# Mutating a nanobody against kinesin light chain

The target was kinesin light chain from Xylariales, possibly a single domain of it.

Target sequence: MFNLARTYLHIGEHEKSYELLEVVLENKTRFFGTEHPDALMMMNKMGMNLCAQRVRLDDTERLVSAALRIRKRILGEEHAYALWSVNDLSKVYCEFGRYQEAVEMLEEAVSIVRRTLGETHGSIVHGVCARSLVAVRF

Starting nanobody, numbered sequentially along the chain: QVQLVESGGGLVQAGGSLRLSCAASGSISDSLSMGWYRQAPGKQRELVAAILILGTIKYADSVKGRFTLSRDNAKNTVYLQMNSLKPEDTAVYYCNVRLYGDYWGQGTQVTVSS

The predicted pose of the binder on its target:
Amino acid sequence: MFNLARTYLHIGEHEKSYELLEVVLENKTRFFGTEHPDALMMMNKMGMNLCAQRVRLDDTERLVSAALRIRKRILGEEHAYALWSVNDLSKVYCEFGRYQEAVEMLEEAVSIVRRTLGETHGSIVHGVCARSLVAVRF
Amino acid sequence: QVQLVESGGGLVQAGGSLRLSCAASGSISDSLSMGWYRQAPGKQRELVAAILILGTIKYADSVKGRFTLSRDNAKNTVYLQMNSLKPEDTAVYYCNVRLYGDYWGQGTQVTVSS
């Protein structure tokens, strides 16, 4: 089912892919819980795919924001996965025309990394957030 | 903390119909999934029907064509219309909402007599 969903995406059958991924996500959250890393990754990737197709934008925000909120709670706001979700949600807000909200989120993410001296794993993610902030402003 | 209140269960003759309702204390529009599970005596709890995050409705094979799941986000309520009921549908039916956590109702008894 998961490989079939990926194949549908590659050949442009987006709706068939979404239907399969919904079932996979339901099964993962039912069996492993909503906080499972694979479920959170799926929420984020499904949301970003919807965002790229500019369809179902409310569902896009819901999926990406859910993943971010849970990642912040269990991993901490400075964790690379939480920061990747911040960056992704900022892109979603830009697609809705909500540029100021995207800027505020990205500025907070950059500030968090600077305060925590997150030059280890977080330095790559910090660079991505900073580049996204520049892109939104210009 | 979402509280779920189920209603609509009861005793019904085989072939009859019931409509279960599950009212949530807060908004369910942000849910990842919502639906109904059931547990018959001596059996494991099983999925009956769920509305998934993009609106796909998944039904157990045993209820397809007889049960219809729907929701009303304005009323924060999930419905299960159960038609052509059979004695094997006898169970406690539990409402389930997956939001940022997993929320369950207390259960409502459905008994289908032959």

All structures were predicted, and each mutation's effect came from comparing computed interfaces rather than from measurement.

## 1. S29K

S29K in CDR1 left predicted binding essentially unchanged, and the starting nanobody remained the reference. Serine and lysine alike only grazed the target's R62, so there was apparently little to lose.

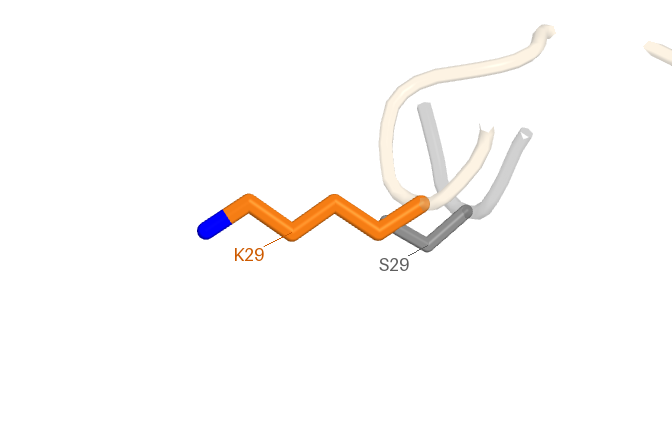
S29K, with the old side chain in gray and the new in orange; target residues, blue in close-ups, are too distant to be drawn here. The close-ups each come from a single predicted structure, whose polar contacts are dashed; only those that persist from model to model count as bonds in the text.

## 2. I53A, L54F, Y100F

Combining I53A and L54F in CDR2 with Y100F in CDR3 weakened predicted binding. In the reference, I53 lay against target R62 and L63, L54 nestled among target Y18, E22, L50, R56 and D59, and Y100 hydrogen-bonded to target R69. The mutant could not be placed reliably, so the responsible change was unclear.

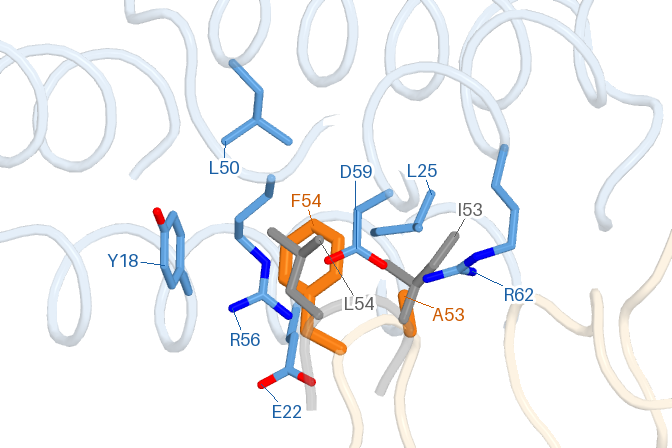
L54F and I53A with target Y18, E22, L50, R56, D59 and R62.

## 3. T56K

With T56K in CDR2, predicted affinity was far lower. Threonine had hydrogen-bonded to target E22 through both backbone and side chain. Lysine might seem a natural partner for glutamate, but no dependable complex emerged to show why it fared poorly in this background.

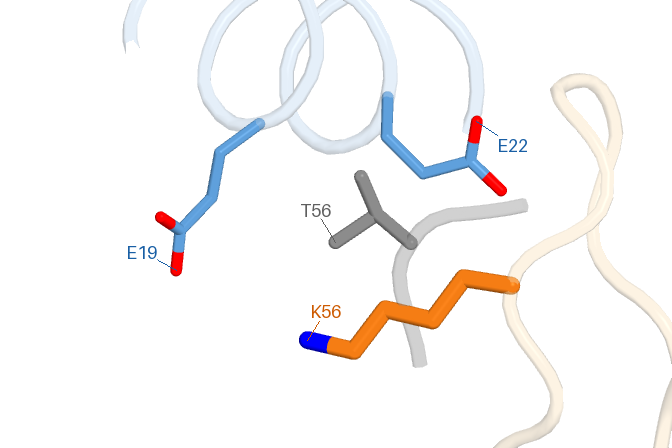
T56K beside target E19 and E22.

## 4. L32E, L52P, G55H

L32E in CDR1, together with L52P and G55H in CDR2, greatly underperformed in silico. L32 had touched target T34 and M43, L52 had covered target E22, V23 and E26, and G55 had made a backbone hydrogen bond to E22. The mutant's placement was uncertain, but a charge beside methionine or a distorted CDR2 turn could each have been costly.

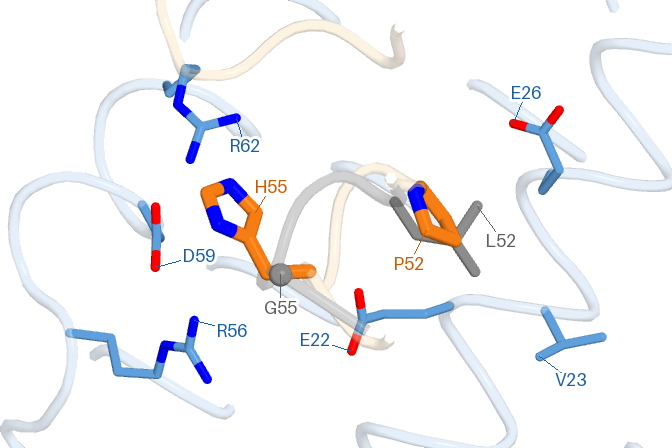
G55H and L52P, overlaid on the reference pose, with target E22, V23 and E26.

## 5. I53F

The CDR2 mutant I53F was predicted to bind more weakly. Isoleucine had fitted against target R62 and L63, with a backbone hydrogen bond to R62. A phenyl ring may have been too bulky there, though the model was too uncertain to confirm it.

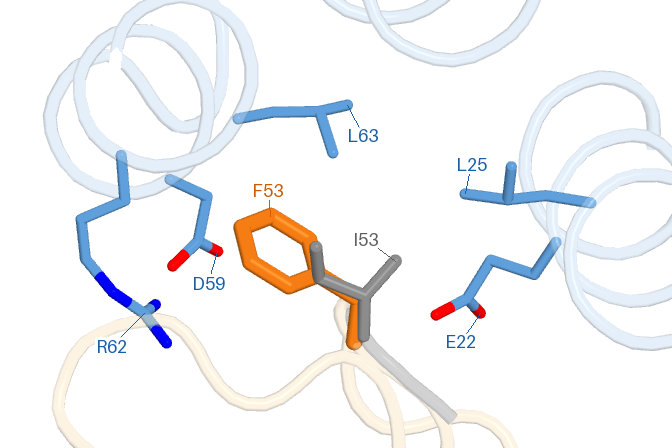
I53F among target E22, L25, D59, R62 and L63.

## 6. S31N

S31N in CDR1 made no appreciable difference to predicted affinity and was not kept. The backbone hydrogen bond to target R62 survived, as main-chain contacts often do. The nanobody's Y100 gained a backbone bond to target T34, without evident benefit.

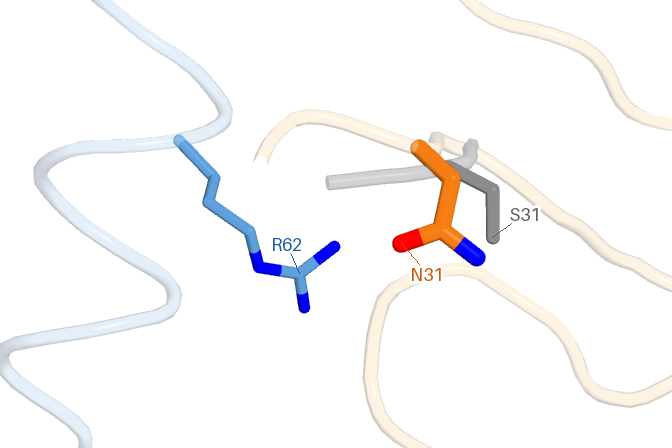
S31N beside target R62.

## 7. L32Y, L54R, T56K

Predicted binding was much weaker with L32Y, L54R and T56K, and no reliable arrangement emerged. Both leucines had supplied nonpolar contacts, and arginine at 54 would bring positive charge near target R56. T56K had already been damaging alone, however, so the other mutations could not be judged separately.

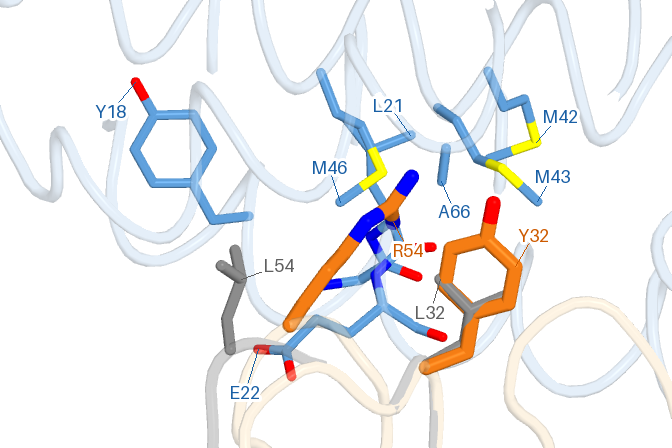
L54R and L32Y, overlaid on the reference pose, with target Y18, E22, M43 and M46.

## 8. L54Y

L54Y alone sharply lowered predicted affinity. Leucine had occupied the patch around target Y18 and L50 while making backbone hydrogen bonds to target E22 and R56. The larger, more polar tyrosine perhaps could not do both, although its own contacts remained undefined.

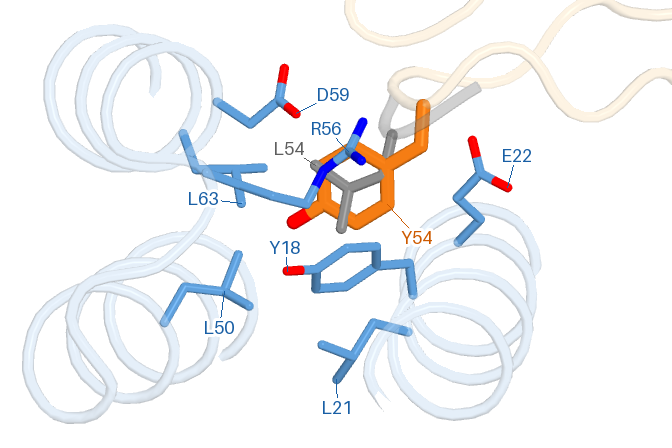
L54Y among target Y18, E22, L50, R56 and D59.

## 9. S29K, D30H, R98H

The mutant carrying S29K and D30H in CDR1 and R98H in CDR3 was predicted to bind more tightly and became the reference. H98 gave up arginine's salt bridge to target E26, but stayed against target T29 and R30 and hydrogen-bonded to T29. The nanobody's S33 and N96 gained hydrogen bonds to R30, perhaps helped by the loss of a neighboring positive charge.

K29 now made a backbone bond to target R62, which H30, like the aspartate before it, merely brushed. S29K had been neutral alone, suggesting that one or both histidines mattered.

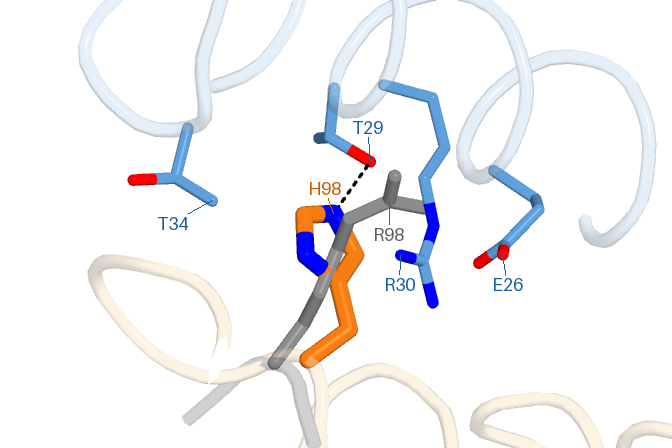
R98H with target E26, T29, R30 and T34.

## 10. S31W, T56K, L99G

Adding S31W, T56K and L99G, one in each CDR, strengthened predicted binding, and all three were carried forward. W31 rested on target R62, which serine had only skimmed in the reference; an indole offers arginine a broad, flat surface. Flexible G99 formed a backbone hydrogen bond to target T34. K56 kept the backbone bond to target E22 and traded threonine's side-chain bond for packing against E22 and V23.

Meanwhile, K29 lost its bond to R62, and L32 left target T34 and M43. T56K had been very harmful in the starting nanobody, so either its effect depended on context or its companions outweighed it.

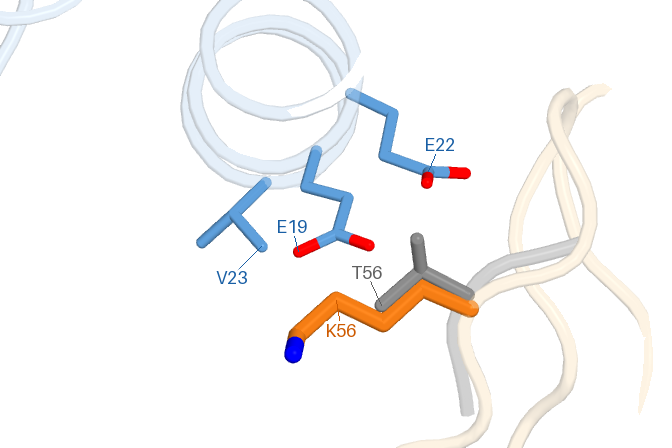
T56K with target E19, E22 and V23.

## 11. L32P, I53L, H98R

Together, L32P, I53L and H98R underperformed the new reference by a wide margin in silico. L32 and H98 had both contacted target T29, while I53 had sat against target R62 and L63. Proline may have strained CDR1, but without a trustworthy complex the cause stayed open.

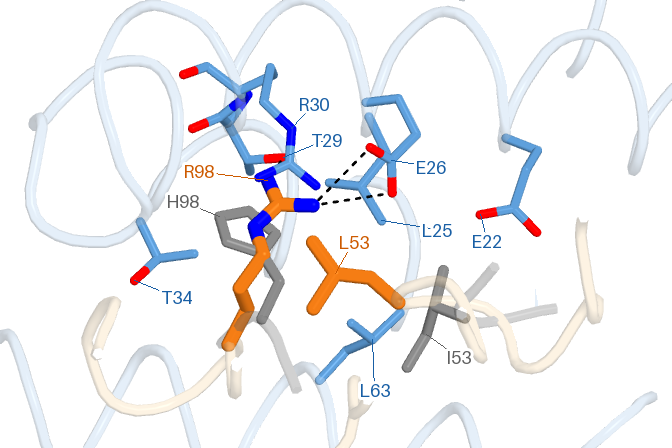
I53L and H98R with target E22, E26, T29, R30 and L63.

## 12. H30M, L52I, I53V

Predicted affinity fell steeply with H30M, L52I and I53V. In the reference, H30 now hydrogen-bonded to target R69 and lay against it, whereas methionine touched target A66 instead. I52 lost contact with target V23, and the shorter V53 scarcely reached target R62 and L63 and lacked the backbone bond. A new salt bridge from the nanobody's K58 to target E26 did not compensate.

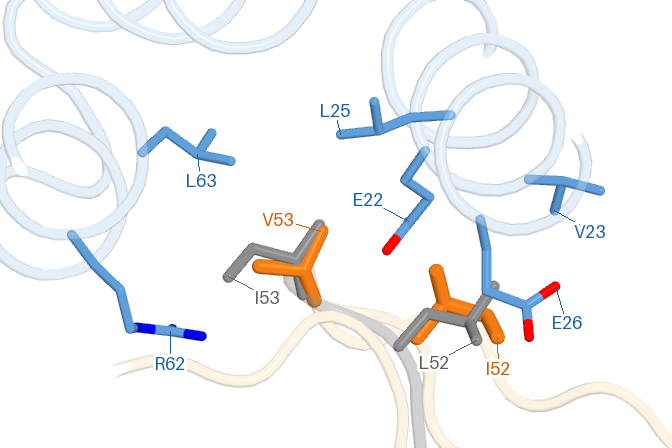
I53V and L52I with target E22, V23, E26, R62 and L63.

## 13. H30D, K56T, H98R

Restoring three starting residues through H30D, K56T and H98R gave weaker predicted binding. D30 formed a salt bridge with target R69, R98 and K58 did so with target E26, and T56 recovered its side-chain bond to target E22. However, histidine's hydrogen bond to target T29 disappeared, as did those from the nanobody's S33 to target E26 and R30. That network may have been worth more than the added charge pairs.

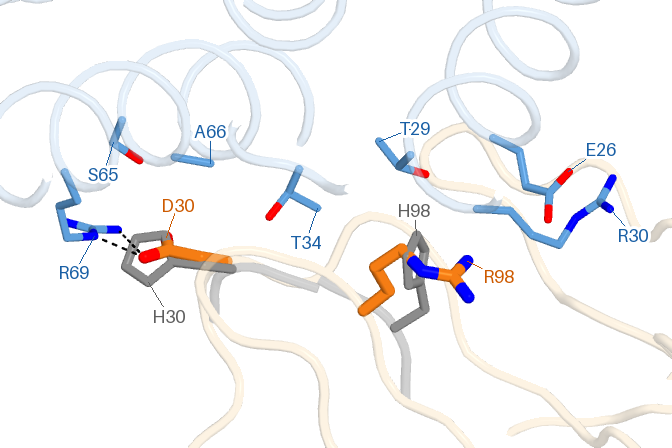
H98R and H30D with target E26, T29, R30, A66 and R69.

## 14. Y100A

Y100A in CDR3 outperformed the reference in silico and replaced it. Tyrosine had leaned on target R69 and I70; alanine kept the I70 contact and added a backbone hydrogen bond to target R73. Elsewhere, L32 shifted from target T29 to M43, and I53 picked up target E22. Removing the ring probably let the loop settle more favorably against this helix.

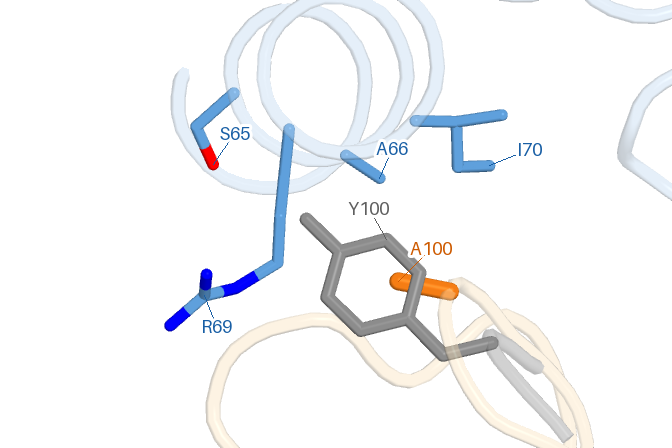
Y100A beside target S65, A66, R69 and I70.

## 15. S33E, L54F, H98R

The mutant with S33E, L54F and H98R was predicted to bind far more weakly. In CDR1, S33 had hydrogen-bonded to both E26 and R30 of the target; glutamate paired with R30 but put like charge beside E26. R98 similarly approached R30, and the nanobody's Y37 and L52 lost packing contacts. F54 reached further, to target L21, M46 and L50, but the likely repulsions obscured its own effect.

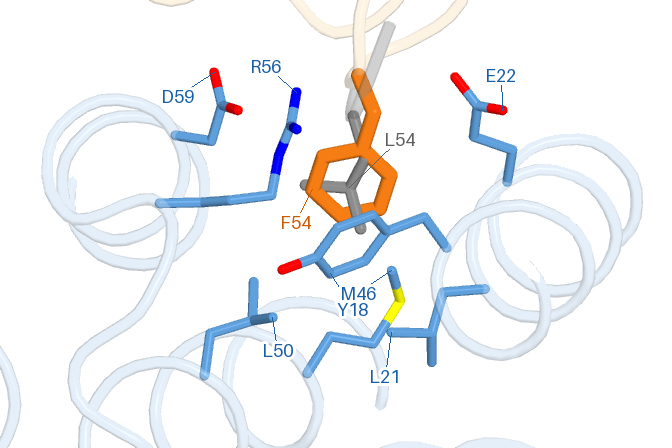
L54F among target Y18, L21, E22, M46, L50, R56 and D59.

## 16. L54K

L54K made predicted binding much weaker. Leucine had lain against target Y18, E22, R56 and D59, and the lysine mutant could not be positioned with confidence. Despite its two acidic residues, this site seemed to prefer a compact hydrocarbon side chain.

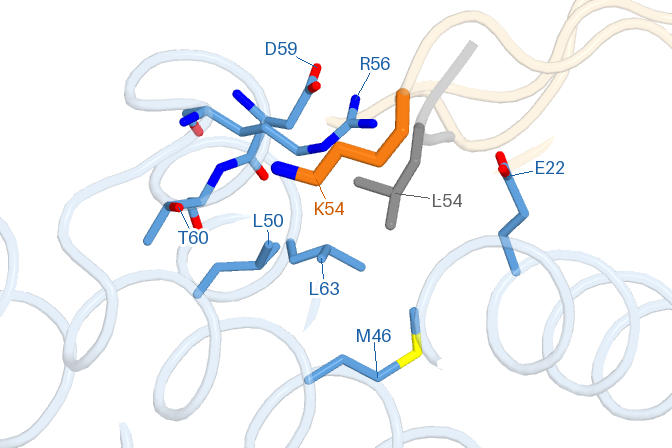
L54K, overlaid on the reference pose, with target E22, M46, L50, R56 and D59.

## The final design and what the target favors

The best design was mutant 14, carrying S29K, D30H, S31W, T56K, R98H, L99G and Y100A. Its predicted binding was far stronger than the starting nanobody's, with moderate confidence in the modelled interface.

Final sequence: QVQLVESGGGLVQAGGSLRLSCAASGSIKHWLSMGWYRQAPGKQRELVAAILILGKIKYADSVKGRFTLSRDNAKNTVYLQMNSLKPEDTAVYYCNVHGAGDYWGQGTQVTVSS

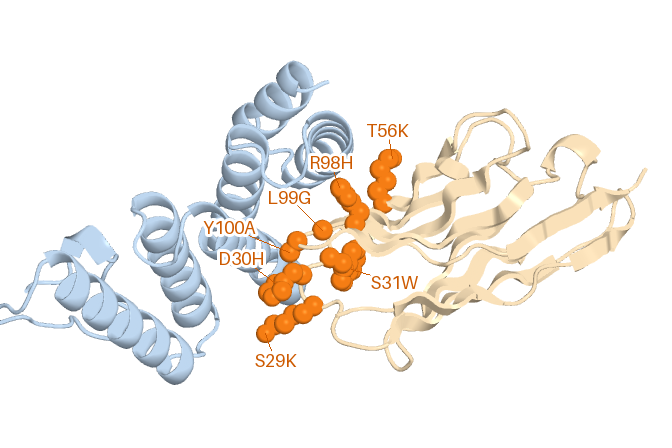
The final complex, with the target in pale blue, the nanobody in pale orange and the mutated side chains as orange spheres.

The predictions favored an aliphatic CDR2 core of L52, I53 and L54, with backbone hydrogen bonds from positions 53 to 56 reaching target E22, R56 and R62. Around target E26, T29 and R30, they favored polar, largely neutral partners in S33, N96 and H98, backed by framework Y37. H30 against target R69, W31 against R62 and G99 beside T34 also featured, though each arrived with other mutations. Only the small alanine at 100 was isolated as a predicted gain.

The predictions argued against aromatic or charged replacements for L54, phenylalanine at 53, and lysine at 56 in the starting background. Less directly, since the evidence came from combinations, they disfavored prolines at 32 or 52 and charges at 33 or 98, where attracting one of the target's E26 and R30 risked repelling the other.